Researcher: A phenylalanine on a helix of the target, a protein adenylyltransferase, sits ringed by nanobody side chains.

The target sequence is: MDALALLRQATPELKKRFGVAKIGLFGSYVRGEERPDSDVDVLVLFREEETFDNYMDCKFYLEDLFGRKVDLVMEGAIKKRLRPYIISEVVYA

The starting nanobody is: QLQLVESGGGLVQAGGSMRLSCAASRNIADYLAGWHRQAPGKQRELVAKIRGTSTDYADSVKGRFTISRDNTKNTVYLQMNSLKVEDTAVYYCAALSYYGGPGYWGQGTQVTVSS

This is the structural model for those sequences.
Amino acid sequence: MDALALLRQATPELKKRFGVAKIGLFGSYVRGEERPDSDVDVLVLFREEETFDNYMDCKFYLEDLFGRKVDLVMEGAIKKRLRPYIISEVVYA
Amino acid sequence: QLQLVESGGGLVQAGGSMRLSCAASRNIADYLAGWHRQAPGKQRELVAKIRGTSTDYADSVKGRFTISRDNTKNTVYLQMNSLKVEDTAVYYCAALSYYGGPGYWGQGTQVTVSS
Repeated sequence: MDALALLRQATPELKKRFGVAKIGLFGSYVRGEERPDSDVDVLVLFREEETFDNYMDCKFYLEDLFGRKVDLVMEGAIKKRLRPYIISEVVYA
Repeated sequence: QLQLVESGGGLVQAGGSMRLSCAASRNIADYLAGWHRQAPGKQRELVAKIRGTSTDYADSVKGRFTISRDNTKNTVYLQMNSLKVEDTAVYYCAALSYYGGPGYWGQGTQVTVSS
């Protein structure tokens, strides 16, 4: 599975349907360390502050797209000490 | 990691009532919580959500359904009254931290309303 290619193809719909401003991959799929059943780590920024519906629907959409669990992380939810490491490796769609 | 386990679903006659429970594996006082449902052939839709004491409902269930929570039991409830056949669906519990993640889905519980 080419997760980045799938994410890039889906990005227009993600922006339109779920209020996505930016979206990218990080973790094992970016480092080339993924196993066939690895969760997909996704970093997202939504345009609006009220994000429950957008987050939950986006997560469901991405899990269907990738056929596996997605760890969907909002940029504002990154723990402060982890932020430099995640931001330095993220590959945006 | 947070686990959400729904219970209370089953078969119920139209006009009847049913209460769904969602047990969380740890404290969720700082989470937005909600219920979604998915009927056969349809997309999953929001039914109700709760943040603190503030609640919001889909138009199709207003006046009939009530979401509530008991933070001492780490449990979210959906009281469903005046049930209709169109309420038949798998109901999913959802929780999202106030700061946008991580979010979690439960496995779902089937609700079937017979005419």

How do they meet?

Modeller: All structures and binding outcomes here are computed predictions, with no assay behind them. Numbering runs sequentially along each chain, without an antibody scheme. That phenylalanine, target Phe52, lies against binder Leu32, His36, Leu46, Lys49, Ala94 and Leu96. Lys49 also forms a salt bridge with target Asp53.

Researcher: What does p.Ala33Ile/p.Gly101Phe do to the binder? Ala33 in CDR1 grazes target Phe52, and Gly101 in CDR3 grazes target Tyr55 and Ala77.

Modeller: Predicted binding is weaker, and no reliable pose emerges. Added bulk at either position may be responsible.

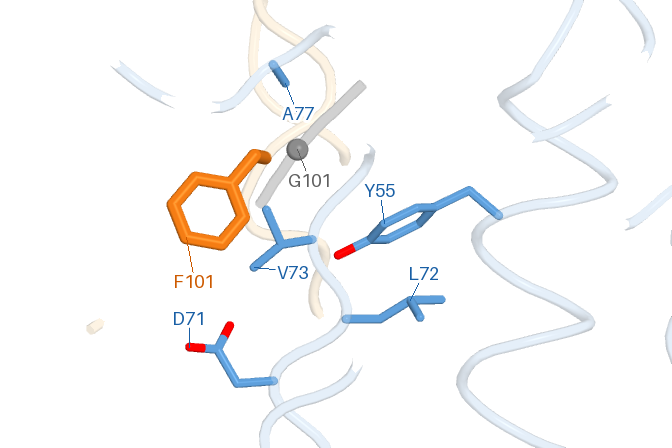
Here p.Gly101Phe appears near target Tyr55 and Ala77, with the old residue gray, the new orange and the target blue. These views use one predicted model apiece and draw its polar contacts as dashes; only those that persist from model to model count as bonds in the text.

Researcher: And p.Tyr99Arg/p.Pro102Thr? These CDR3 residues brush target Ala77 and Tyr55, respectively.

Modeller: The pair is predicted to be harmful. The binder cannot be placed confidently, leaving the cause unclear.

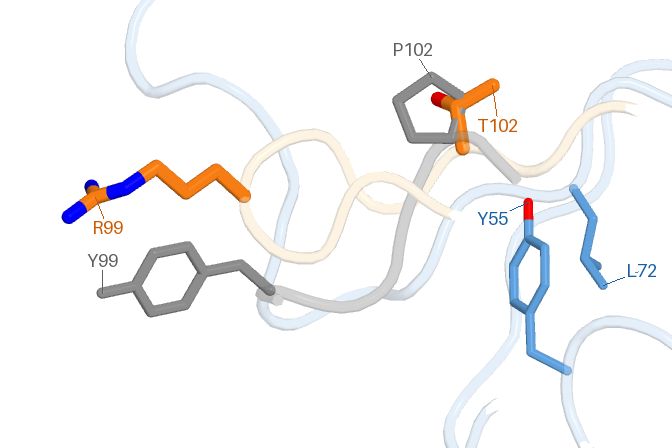
The pair p.Tyr99Arg/p.Pro102Thr appears with target Tyr55 and Leu72.

Researcher: What about p.Leu32Tyr, where the CDR1 leucine rests on target Phe52?

Modeller: Predicted binding is about unchanged, so leucine stays. Tyrosine meets the same ring, apparently serving equally well.

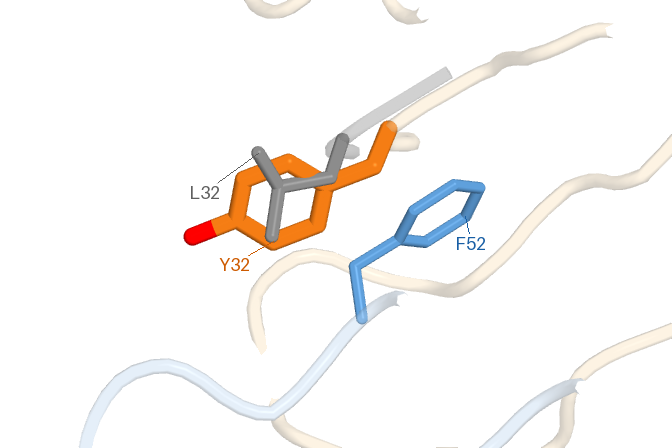
Target Phe52 is drawn beside p.Leu32Tyr.

Researcher: And p.Pro102Thr alone, replacing the proline that skims target Tyr55?

Modeller: It is predicted to be harmful, with no dependable pose. Proline restricts its backbone, which may help this version of the loop keep its shape.

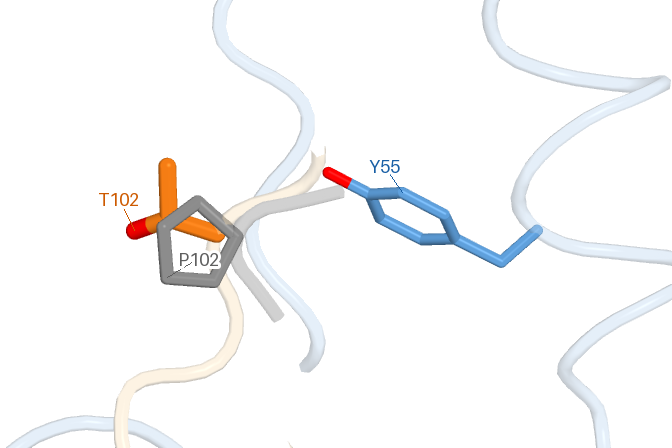
Target Tyr55 is drawn beside p.Pro102Thr.

Researcher: How does p.Leu32Glu/p.Gly100Glu fare? Leu32 contacts target Phe52, while Gly100 in CDR3 just reaches target Tyr55, Met74 and Ala77.

Modeller: Predicted binding is much stronger, and this variant becomes the working design. Glu32 still meets Phe52, and Glu100 lies against target Lys79, where opposite charges may help. Binder Leu46 gains target Asp53, binder Leu96 gains target Met74, and binder Tyr98 hydrogen-bonds to the Phe52 backbone. This comparison cannot divide the credit between the replacements.

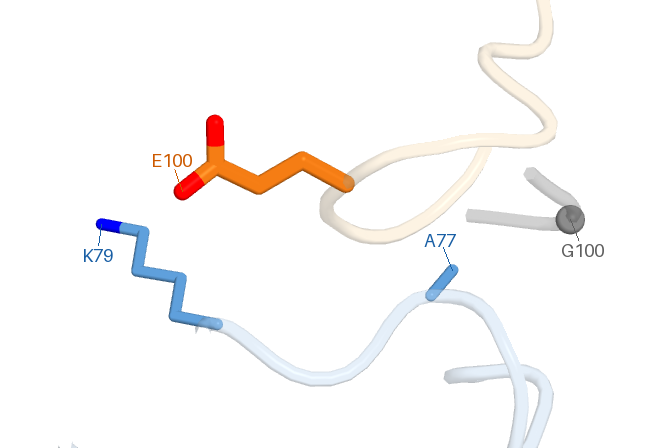
With the old binder overlaid on the new pose, p.Gly100Glu appears near target Ala77 and Lys79.

Researcher: From there, what of p.Tyr104Ser? This CDR3 tyrosine lightly touches target Met56 and Lys59.

Modeller: Binding is predicted to be weaker. Serine keeps those faint contacts, but binder Leu46 loses target Asp53, so the ring may support the interface indirectly.

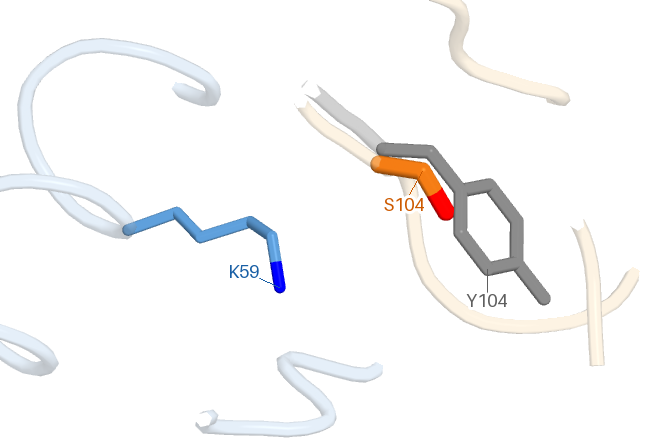
Target Lys59 accompanies p.Tyr104Ser.

Researcher: And p.Ala33Tyr/p.Glu100Phe, with Ala33 grazing target Phe52 and Glu100 against target Lys79?

Modeller: Predicted binding is far weaker. Tyr33 still only grazes Phe52, while Phe100 settles on target Glu50, Thr51 and Met74. The contacts gained by binder Leu46, Leu96 and Tyr98 disappear, suggesting that the new packing disturbs the wider fit.

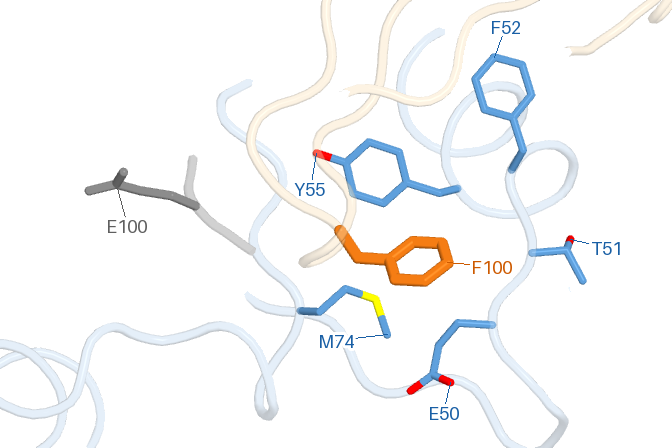
With the old binder overlaid on the new pose, p.Glu100Phe appears near target Glu50, Thr51 and Met74.

Researcher: In CDR3, Tyr98 hydrogen-bonds to the backbone of target Phe52. What happens with p.Tyr98Phe?

Modeller: It is predicted to be harmless, though tyrosine stays. Phenylalanine lies against target Glu50, Thr51, Phe52 and Met74, and that packing may offset the missing hydroxyl.

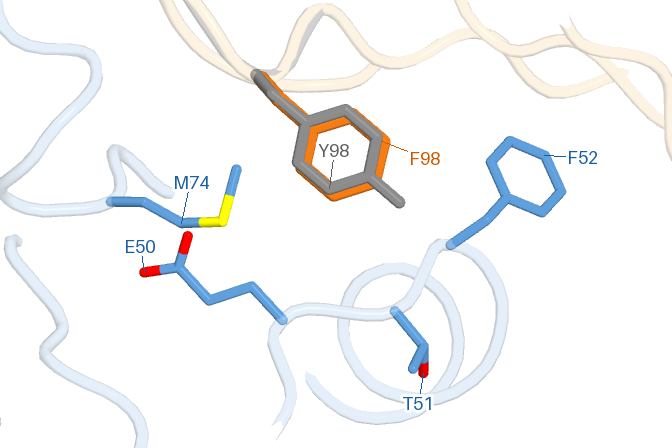
Target Glu50, Thr51, Phe52 and Met74 are drawn around p.Tyr98Phe.

Researcher: What about p.Gly101Leu/p.Pro102Asn? Gly101 now shares a backbone hydrogen bond with target Ala77, and Pro102 rests on target strand residues Asp71, Leu72 and Val73.

Modeller: Together they are predicted to be very harmful. Leu101 meets target Glu50, Met74, Gly76 and Ala77, and Asn102 hydrogen-bonds to target Tyr55. Binder Tyr98 and Trp105 gain contacts, but Leu46, Leu96 and Glu100 lose some. The loop probably adopts a less favorable arrangement.

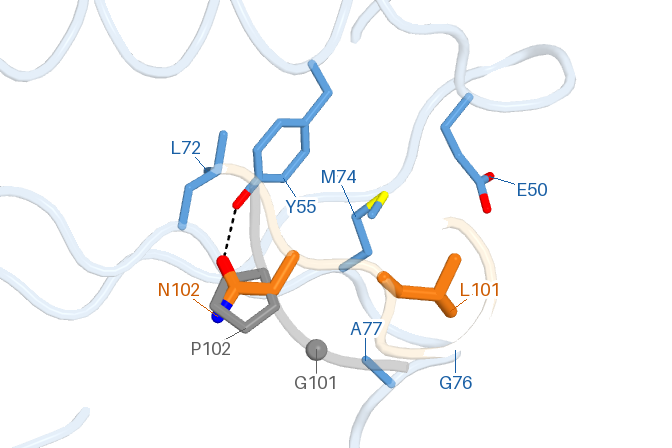
With the old binder overlaid on the new pose, p.Gly101Leu/p.Pro102Asn appears near target Tyr55, Met74 and Ala77.

Researcher: And p.Lys49Tyr/p.Tyr98Ile? Both original residues engage target Phe52, and Lys49 in CDR2 pairs with target Asp53.

Modeller: Predicted binding is much weaker, without a trustworthy pose. Losing the salt bridge is a plausible cause, though isoleucine may also contribute.

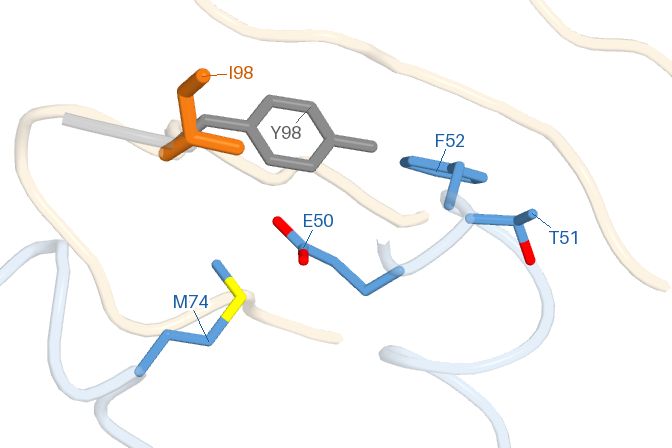
The replacement p.Tyr98Ile appears with target Glu50, Thr51, Phe52 and Met74.

Researcher: How about p.Ala94Trp/p.Pro102Ile? Ala94 in CDR3 nestles against target Phe52 and Met56, and Pro102 against the target strand.

Modeller: This variant is predicted to be very harmful, and its placement is uncertain. Tryptophan may overfill alanine's space, but its effect is not isolated.

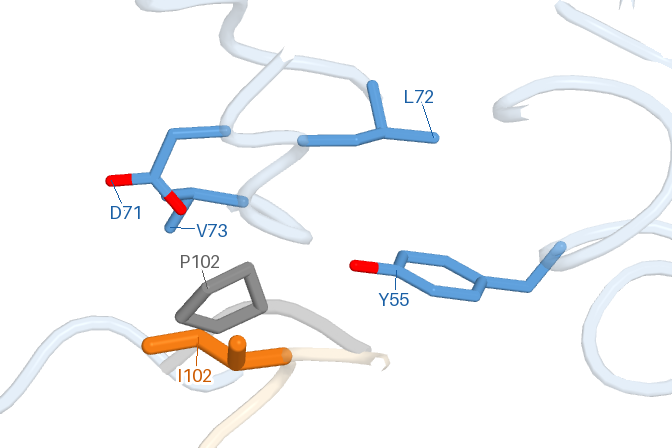
The replacement p.Pro102Ile appears with target Tyr55, Asp71, Leu72 and Val73.

Researcher: What of p.Ser97Tyr, where the CDR3 serine brushes target Met74 and Ala77?

Modeller: Predicted binding is about the same, and serine stays. Tyrosine finds no consistent target contact, so it probably adds little.

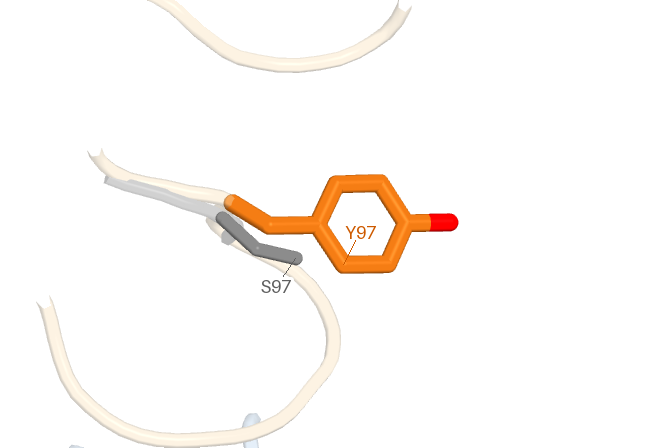
No target residue is near enough to draw beside p.Ser97Tyr.

Researcher: The backbone of Gly103 in CDR3 hydrogen-bonds to target Tyr55 and Lys59. What does p.Gly103Glu do?

Modeller: It makes predicted binding far weaker, with no reliable pose. Any side chain here may obstruct the backbone's close approach to the helix.

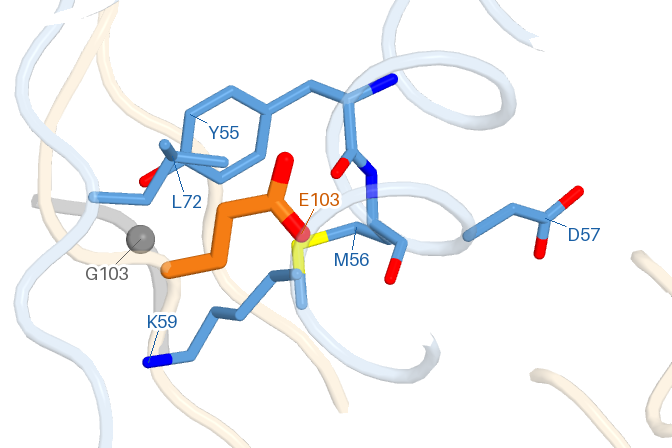
Overlaid on the earlier design's pose, p.Gly103Glu appears near target Tyr55, Met56 and Lys59.

Researcher: And p.Glu32Ile, replacing the glutamate against target Phe52?

Modeller: That is predicted to be very harmful. Isoleucine still meets Phe52, while binder Leu46 loses target Asp53. Glutamate appears to matter in the working design, though the contacts do not show why.

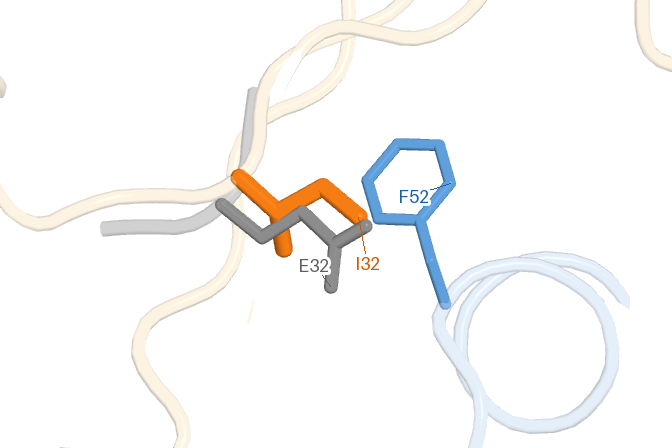
Target Phe52 accompanies p.Glu32Ile.

Researcher: What about p.Leu96Ala/p.Tyr99Ser in CDR3? Leu96 presses against target Phe52, Tyr55 and Met74, while Tyr99 skims target Gly76 and Ala77.

Modeller: Binding is predicted to be much weaker, and the pose is unresolved. Shortening leucine probably leaves a hydrophobic gap, although serine may share the blame.

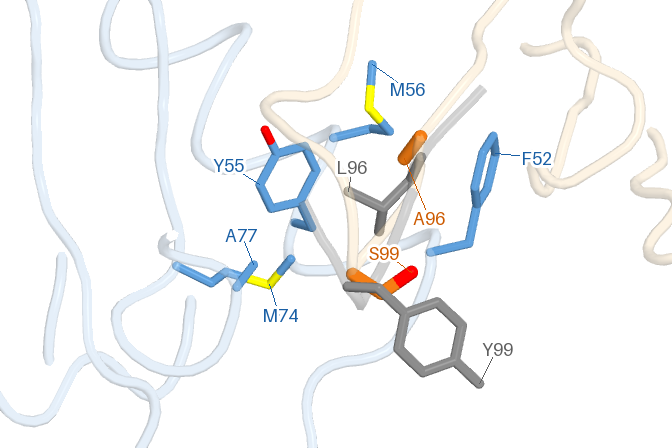
The pair p.Leu96Ala/p.Tyr99Ser appears with target Phe52, Tyr55, Met74 and Ala77.

Researcher: And p.Glu32Asp/p.Gly103Ile? Glu32 touches target Phe52, and Gly103 bonds to target Tyr55 and Lys59.

Modeller: The pair is predicted to be very harmful, with no convincing placement. That fits a need for glycine at binder position 103, but the shorter acid cannot be judged separately.

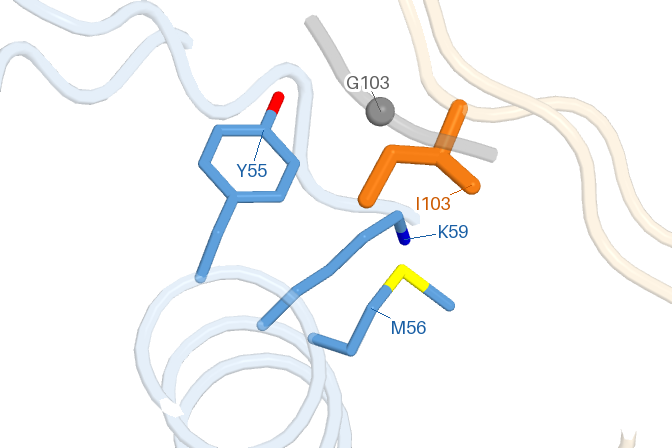
Target Tyr55, Met56 and Lys59 are drawn around p.Gly103Ile.

Researcher: What does p.Pro102Thr do in the working design, where proline lies on target Asp71, Leu72 and Val73?

Modeller: Predicted binding is stronger, and the replacement is kept. Thr102 rests on Val73. Binder Tyr98 gains target Thr51, and binder Tyr99 meets target Lys79 through packing and a backbone hydrogen bond. Binder Leu46, Leu96 and Glu100 lose target Asp53, Met74 and Lys79, respectively. Since this replacement is predicted to harm the starting design, its benefit seems to depend on one or both glutamates, perhaps through how they seat the loop.

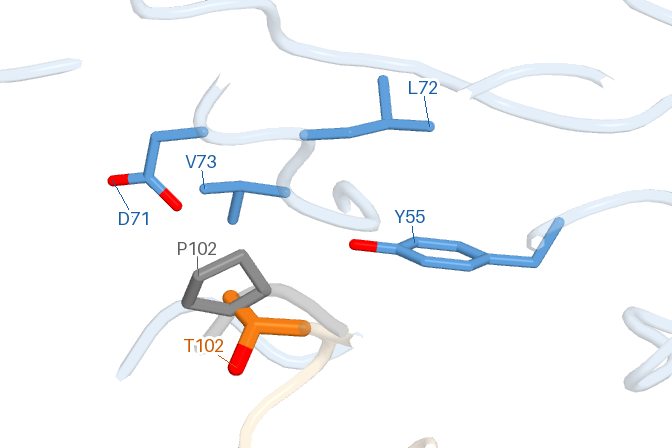
The replacement p.Pro102Thr appears with target Tyr55, Asp71, Leu72 and Val73.

Researcher: Which design is best overall?

Modeller: The one carrying p.Leu32Glu/p.Gly100Glu/p.Pro102Thr, with a confidently modelled interface and much stronger predicted binding than the start.

Its sequence is: QLQLVESGGGLVQAGGSMRLSCAASRNIADYEAGWHRQAPGKQRELVAKIRGTSTDYADSVKGRFTISRDNTKNTVYLQMNSLKVEDTAVYYCAALSYYEGTGYWGQGTQVTVSS

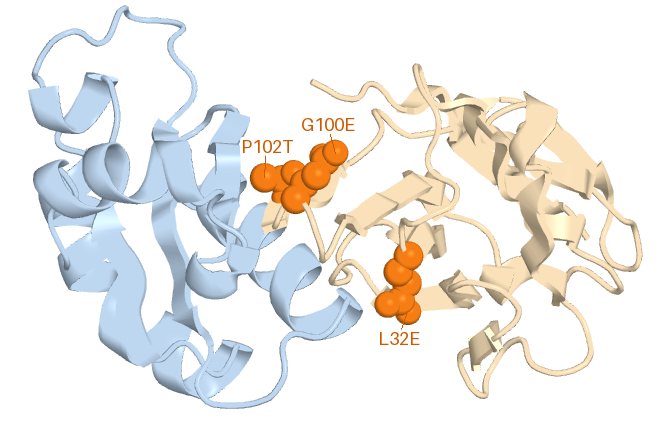
The whole complex shows the target pale blue, the binder pale orange and side chains differing from the start as orange spheres.

Researcher: What does this target want from a binder?

Modeller: The predictions favor enclosing target Phe52 with binder Glu32, His36, Leu46, Lys49, a small Ala94 and a hydrophobic Leu96, with Lys49 also pairing with target Asp53. Binder position 98 accepts tyrosine or phenylalanine. Along the helix, framework Trp105 covers target Met56, Lys59 and Phe60, and framework Arg44 also meets Phe60.

They also favor a close-fitting CDR3 backbone, with Gly101 bonding to target Met74 and Gly103 to target Tyr55. Tyr104 is worth retaining despite its light contact, and Thr102 is favored only in the design carrying Glu32 and Glu100.

They argue against isoleucine at binder position 32 and side chains at 103. Bulk at 33, 94, 100 or 101, and loss of Lys49 or Leu96, also look unfavorable, though that evidence comes only from paired replacements.